The binder covered a surface near the C-terminus of a helix-turn-helix transcriptional regulator from Exiguobacterium. There, helices and adjoining loops presented nonpolar side chains bordered by charged and polar groups. The structures and binding effects described here were model predictions, and experiments might show something different.

Target sequence: MVSTKNQTLIELRKSLEMNQEEFGNYLGVAKSTVSYWENGGTPSGKRIVDVSRKLGLNFGKYFFGNHVQES

Starting minibinder, 92 residues: SIEEIKLVLTIIDVANTQIEAVNEAREEPNRRRKIRLFKKLARGLEGLGDYALEEAEATKDPLIKRTLKAIHRKLMRVAREVWRDIRRLEAQ

The predicted pose of the binder on its target:
């Protein structure tokens, strides 16, 4: 497994009781995109803004905020 | 329009998160990790700045356009500062 995981995003998904496919549908993105992000990939600025507007929250906090991802 | 105002507010919120993350990364004690974090943040700031400019060029609202251009300039300025910090760290 890749050593860099986004635990903050994984915990959000699990708190919603969703698998990756369901979470992708919720966010408006493909399952493979969710997998990419959960494995340390970073969304584009446009994608962060689009998801933030869809959900009415600051999605960027799951990628840049106070959380430091462990490798 | 209200939708454009919401867009601008969202861009501002996302930008503030990335700028705050720069400040947090300054406290990282590990030099190689700090450089890695700074590069990710600098590229993210540039990407968001490019997007803000793209939206500024697309809008017909002069106030929204002016605001988005200001956000673009701020994001690019912070990114340049972070790249300068990266170069300083790599020279150590």
């Amino acid at each position: 497994m890749v050593s860099t995981k986004n635990q903050t995003l994984i915990e959000l998904r699990k708190s919603l009781e969703m698998n990756q496919e369901e979470f992708g549908n919720y966010l408006g993105v493909a399952k493979s995109t969710v997998s990419y992000w959960e494995n340390g990939g970073t969304p584009s600025g446009k994608r962060i803004v689009d998801v933030s507007r869809k959900l009415g929250l600051n999605f960027g906090k799951y990628f840049f905020g106070n959380h430091v991802q462990e490798s | 329009s209200i939708e454009e105002i919401k867009l601008v507010l969202t861009i501002i919120d996302v930008a503030n998160t990335q700028i705050e993350a720069v400040n947090e990364a300054r406290e990282e004690p590990n030099r190689r990790r700090k450089i890695r974090l700074f590069k990710k943040l600098a590229r993210g700031l540039e990407g968001l700045g490019d997007y803000a400019l793209e939206e500024a060029e697309a809008t017909k609202d002069p106030l929204i356009k002016r605001t988005l251009k200001a956000i673009h300039r701020k994001l690019m300025r912070v990114a340049r500062e972070v790249w300068r910090d990266i170069r300083r760290l790599e020279a150590q």

The binder's first helix ran past target R53, V49, I48, N58 and F64, while its second helix met target G45, K46, V49 and F64. Throughout, target residues are marked as such, and all other residues and all substitutions belong to the binder.

The first variant, Q18I, replaced a first-helix glutamine that rested against target F64. It outperformed the starting design in silico and became the best design so far. Isoleucine kept the contact, although T17 and A21 lost theirs with the same ring. A branched hydrocarbon probably suited the phenylalanine better than a polar amide did.

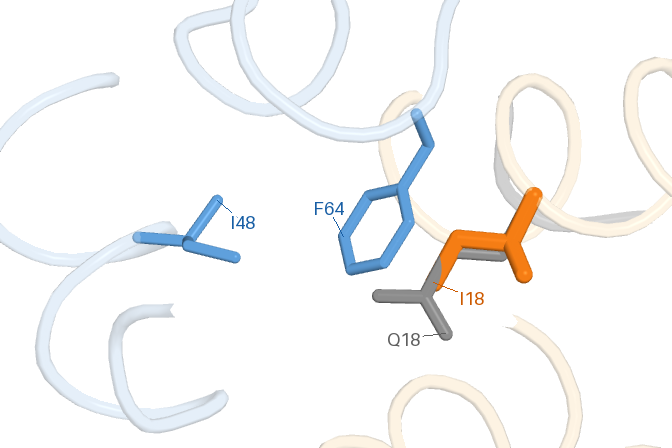
Q18I beside target I48 and F64, with the old side chain gray, the new one orange and target residues blue. Dashes in these pictures mark polar contacts in a single prediction; the text follows the consensus of the predictions, so the two can differ.

E24Q+L48D, made on the Q18I design, changed a glutamate that grazed target N66 and a second-helix leucine that brushed target G45 and V49. Computed binding went down. Both new residues kept those faint contacts, so a plausible cost was placing aspartate's charge beside a nonpolar patch.

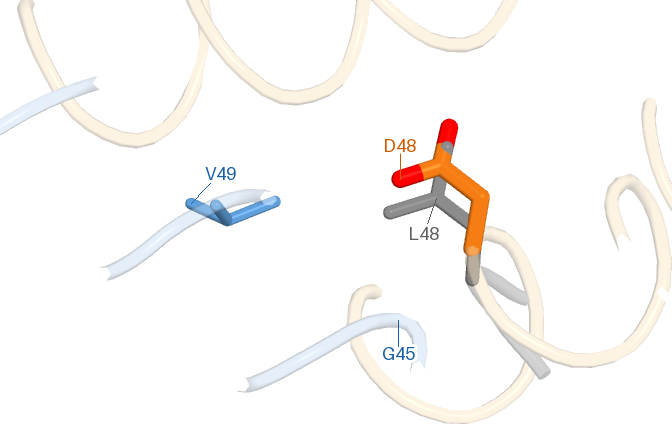
L48D near target G45 and V49.

In the first helix, D13 made a backbone hydrogen bond with target N58. The substitution D13Y was predicted to impair binding severely. The bond survived and tyrosine added packing against the same asparagine, so the contacts did not explain the loss.

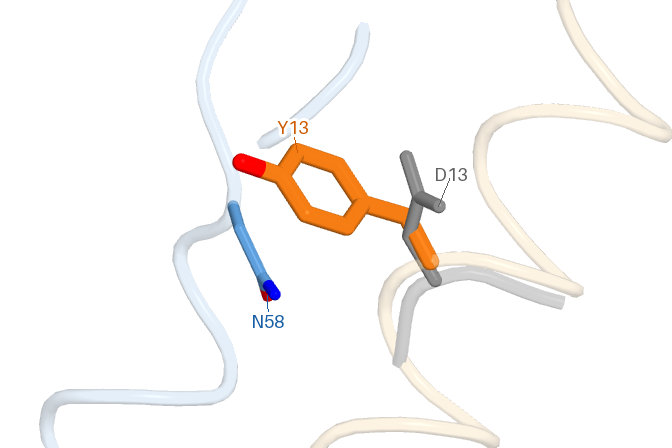
D13Y alongside target N58.

L48F+Y51M altered neighbors on the second helix: L48 lightly touched target G45 and V49, and Y51 lay across both of these and target K46. The variant underperformed the best design so far in silico. F48 pressed more closely on its partners, but M51 no longer reached target V49. The added ring may have been a poor replacement for the one removed.

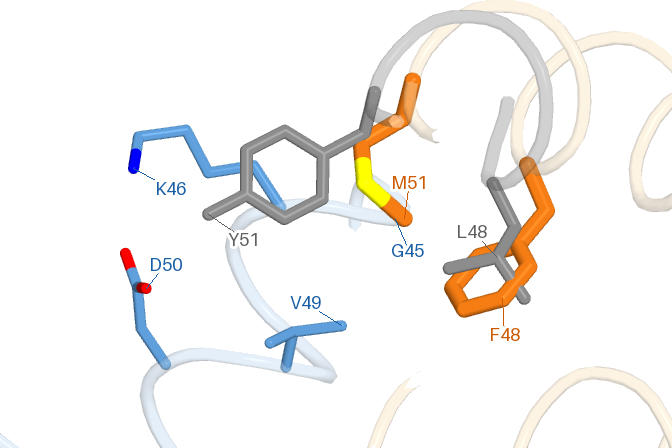
Y51M and L48F with target G45, K46, V49 and D50.

Next came I18L+E24L+Y51F, at residues that respectively met target F64, skimmed target N66 and covered target G45, K46 and V49. Computed binding fell. L18 and F51 retained their partners, while L24 had no stable contact. Altered branching, the lost carboxylate or the missing hydroxyl could each have contributed.

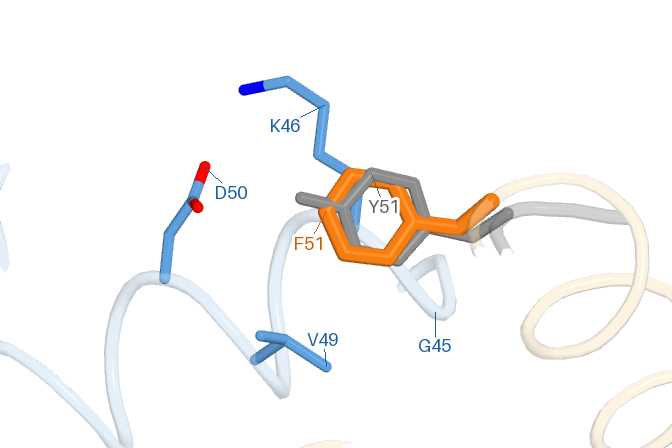
Y51F beside target G45, K46, V49 and D50.

K40Y+G47A+Y51W reworked the second helix. K40 had hydrogen-bonded to the backbone of target F63 and leaned on target F64 and Q69, G47 had just reached target G45, and Y51 had covered the patch around target V49. Together the substitutions were predicted to impair binding greatly. The binder could not be placed reliably on the target, so crowding by the larger side chains remained only a conjecture.

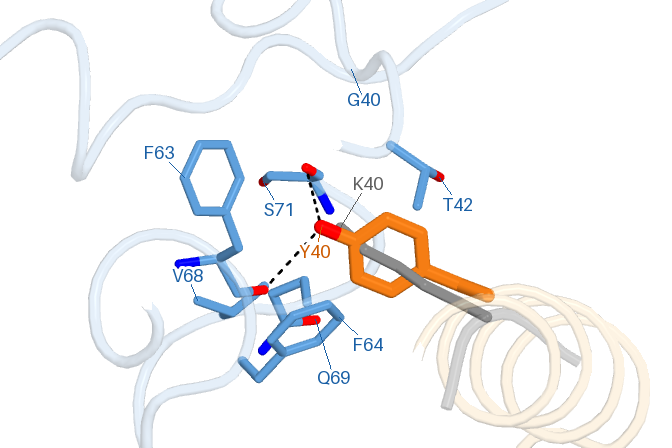
K40Y with target G40, T42, F63, F64, V68, Q69 and S71.

L7E+G44L replaced a first-helix leucine lying against target R53 and a second-helix glycine at the edge of target F64. Computed binding dropped sharply. E7 formed a salt bridge with target R53 but also approached the negative charge of target D50, and L44 contacted target T42, P43 and F64. Repulsion, or bulk where glycine had left room, may have outweighed the new contacts.

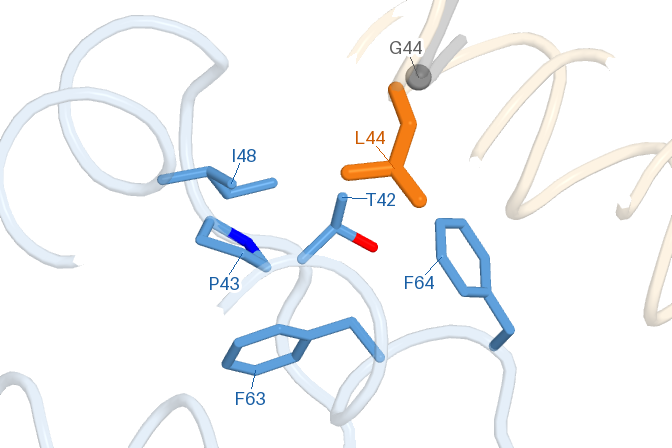
G44L among target T42, P43, I48, F63 and F64.

In A21I+R33E+L37V, the original alanine grazed target F64, the arginine rested on target E70, and the leucine met target Q69. This variant underperformed by a wide margin in silico. I21 settled against target F64 and V37 against target H67, but E33 now lay near target E70. Repulsion between the two glutamates was a plausible cause, though it was not tested alone.

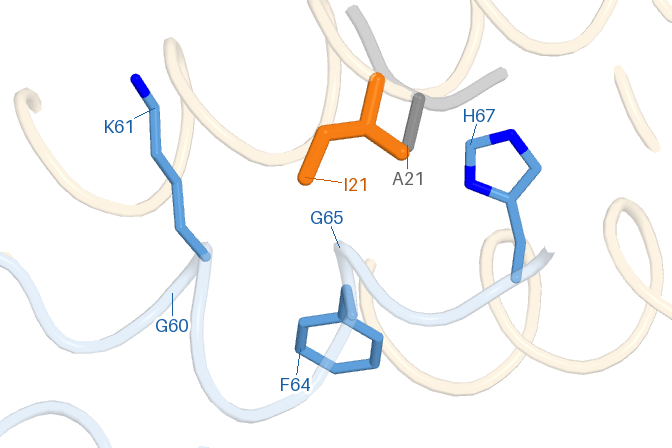
A21I near target G60, K61, F64, G65 and H67.

V14I+A21Q+E55Q changed a valine seated on target I48, the alanine beside target F64 and a glutamate with no lasting target contact. The combination was predicted to impair binding. I14 extended its reach to target V49, and Q21 lay against target F64 and G65. These broader contacts gave no clear reason for the decline.

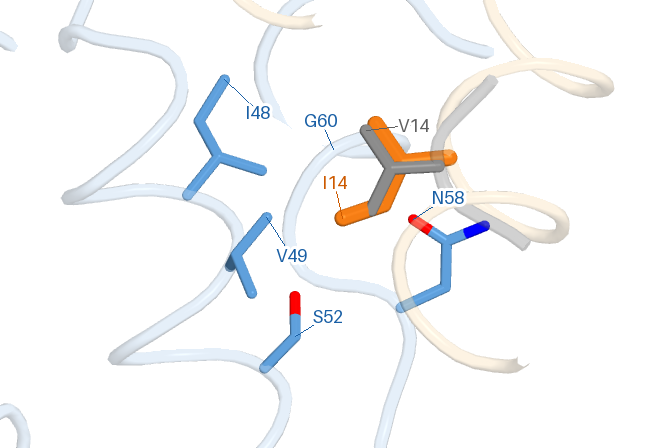
V14I with target I48, V49, S52, N58 and G60.

E24K+L41D+L63R placed one substitution in each helix. E24 had brushed target N66, L41 had packed against target F64, and L63 had lacked a consistent target partner. Computed binding went up, and all three joined Q18I in the best design so far. K24 donated a hydrogen bond to the backbone of target G65 and rested on target H67. D41 only skimmed target F64, while A21 regained its packing there. Lysine's long reach to a backbone carbonyl offered one explanation, but the gain belonged to the set.

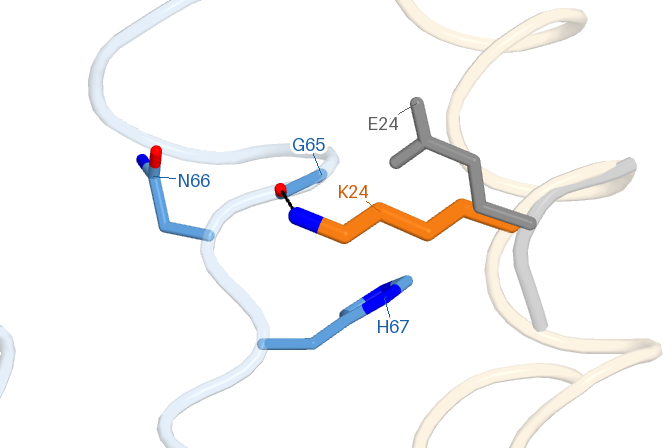
E24K beside target G65, N66 and H67.

On that background, E3A+L7H+V14A altered the first helix, where E3 formed a salt bridge with target R53, L7 lay along that arginine, and V14 met target I48. The variant underperformed in silico. H7 hydrogen-bonded to target R53 and contacted target V49, but both alanines made only glancing contacts. Losing the charge pair and valine's packing probably cost more than histidine supplied.

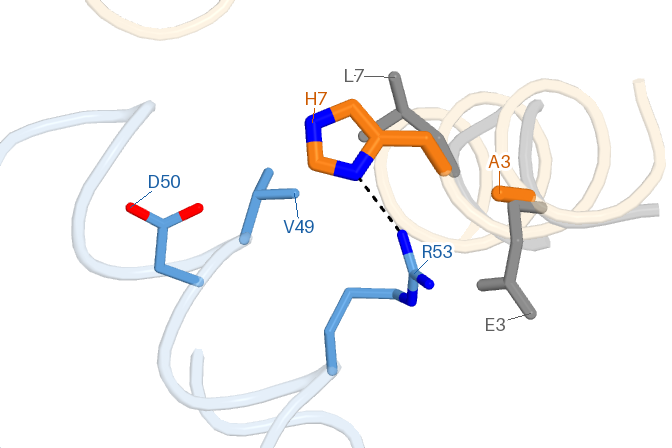
L7H and E3A with target V49, D50 and R53.

I18G removed the isoleucine side chain that sat against target F64. Computed binding fell steeply. Glycine scarcely reached the ring, and although T17 and L45 gained contact with it, K24 and K40 lost their hydrogen bonds to the target backbone. The isoleucine therefore seemed to support the surrounding interface, and glycine's flexibility may also have weakened the helix.

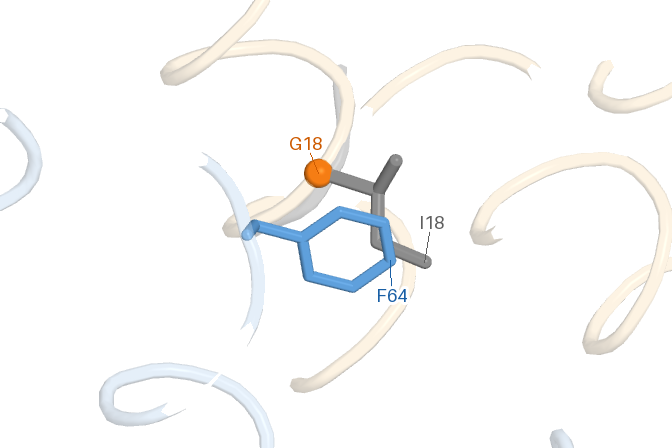
I18G next to target F64.

R33P+G47S changed two second-helix residues with faint contacts, R33 to target H67 and V68, and G47 to target G45. The pair was predicted to improve binding and was carried into the best design so far. S47 hydrogen-bonded to the backbone of target G45, while P33 just touched target E70. A small hydroxyl may have suited this close approach, and proline is often tolerated near the start of a helix, but their contributions were not separated.

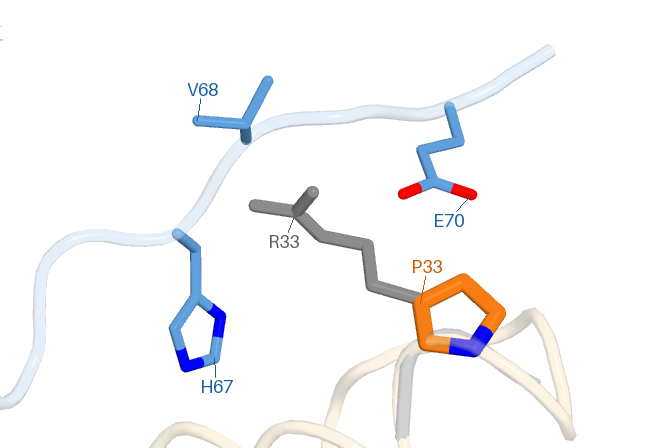
R33P near target H67, V68 and E70.

In the updated design, Y51 lay against target K46 and V49. With Y51I, computed binding went down. Isoleucine held only target K46, and the contacts of I11 with target V49 and of L48 with target G45 also disappeared. The shorter, branched side chain apparently could not span the patch as tyrosine had.

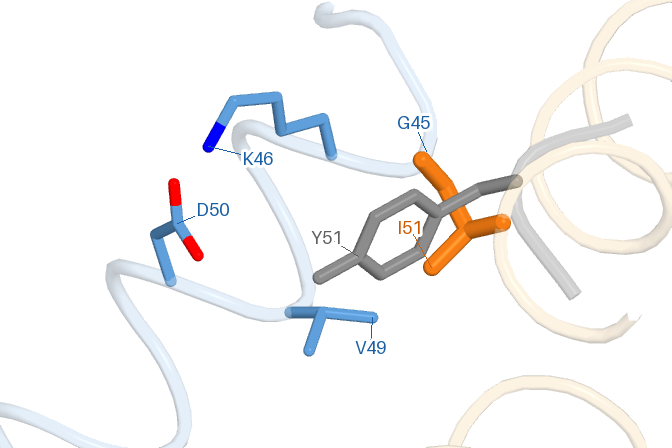
Y51I with target G45, K46, V49 and D50.

T17A+Y51Q replaced the same tyrosine along with a first-helix threonine that hydrogen-bonded to target N58 and leaned on target K61. It underperformed heavily in silico. A17 lost the bond and kept only light contacts, while Q51 met target G45 and K46 but missed target V49. Losses on both helices probably added together.

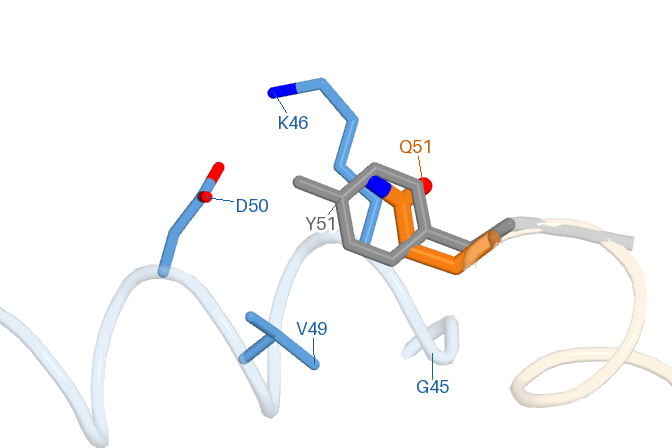
Y51Q beside target G45, K46, V49 and D50.

E3Q+N30D+L37D involved the glutamate paired with target R53, a loop asparagine grazing target E70 and a leucine brushing target H67. It was predicted to impair binding substantially. Q3 lost the salt bridge, D30 had no stable partner, and D37 hardly reached target N66. K24 and K40 also lost their bonds to target G65 and F63, although K40 found the backbone of target G40. Disruption at both ends of the interface was a likely explanation.

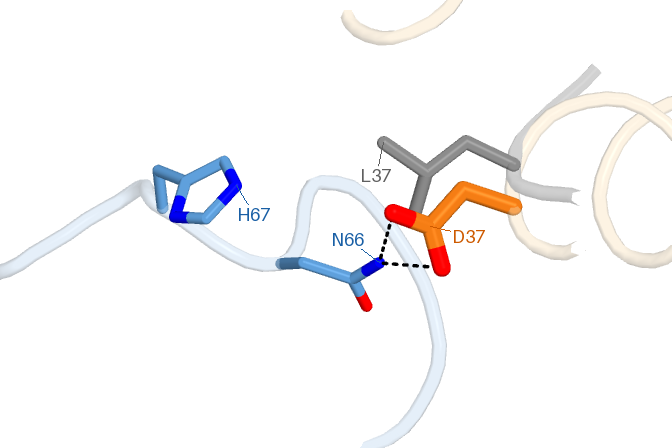
L37D near target N66 and H67.

T10M+V14Y enlarged two first-helix residues, the threonine against target V49 and R53 and the valine against target I48. Computed binding went far down. M10 contacted target S52, R53 and L57, and Y14 stretched across target I48, G60 and F64, while L48 lost its contact with target G45. The tyrosine may have been too large to let the helices sit as before.

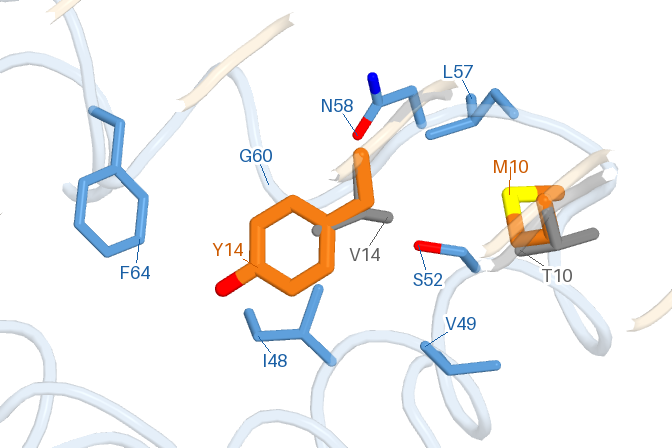
V14Y and T10M among target I48, V49, S52, L57, N58, G60 and F64.

T10M+P33Y combined the same threonine substitution with a change to the proline that skimmed target E70. Computed binding was essentially unchanged, and the pair was not kept. M10 lay against target V49, S52 and R53, while Y33 met target H67 and hydrogen-bonded to the backbone of target V68. Methionine thus appeared tolerable, which pointed toward V14Y in the preceding loss, unless Y33 had masked a cost here.

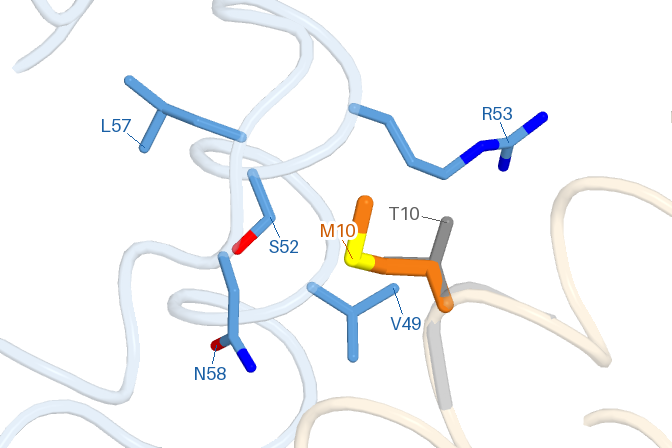
T10M with target V49, S52, R53, L57 and N58.

The best design overall carried Q18I+E24K+R33P+L41D+G47S+L63R. It far outperformed the starting design in silico, and its interface was predicted with confidence.

Final sequence: SIEEIKLVLTIIDVANTIIEAVNKAREEPNRRPKIRLFKKDARGLESLGDYALEEAEATKDPRIKRTLKAIHRKLMRVAREVWRDIRRLEAQ

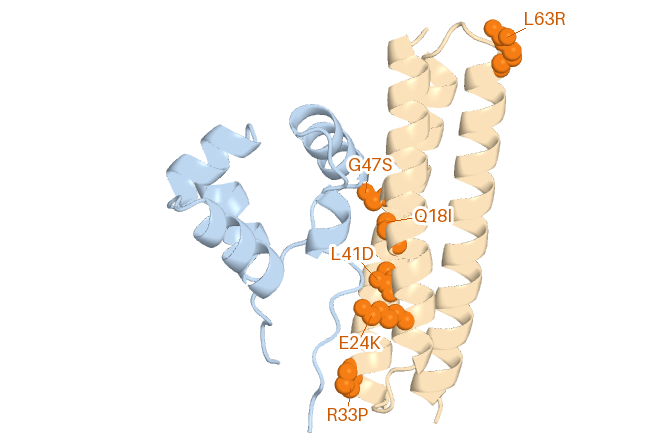
The whole final complex, with the target pale blue, the binder pale orange and side chains that differ from the start as orange spheres.

The predictions favored a binder that covered two nonpolar areas with side chains of fitting size. Target F64 was best served by isoleucine at position 18, the only gain traced to a single substitution, with A21 and K40 alongside. Around target I48 and V49, the favored arrangement used T10, I11, a compact valine at 14 and tyrosine at 51, flanked by leucines at 7 and 48. Every variant that replaced V14 or Y51 lowered computed binding, although only Y51I was tested alone.

Around this packing, the predictions favored an acidic residue at position 3 for target R53, and D13 and T17 for target N58. They also favored hydrogen-bond donors facing the target backbone: K24 to target G65, K40 to target F63 and S47 to target G45. R36 added a salt bridge with target E70. The clearest things to avoid were glycine at 18 and tyrosine at 13. Combined variants also argued against acidic side chains near target D50, E70 or V49, and against large ones at 14 or 44, where additional contacts came with much weaker predicted binding.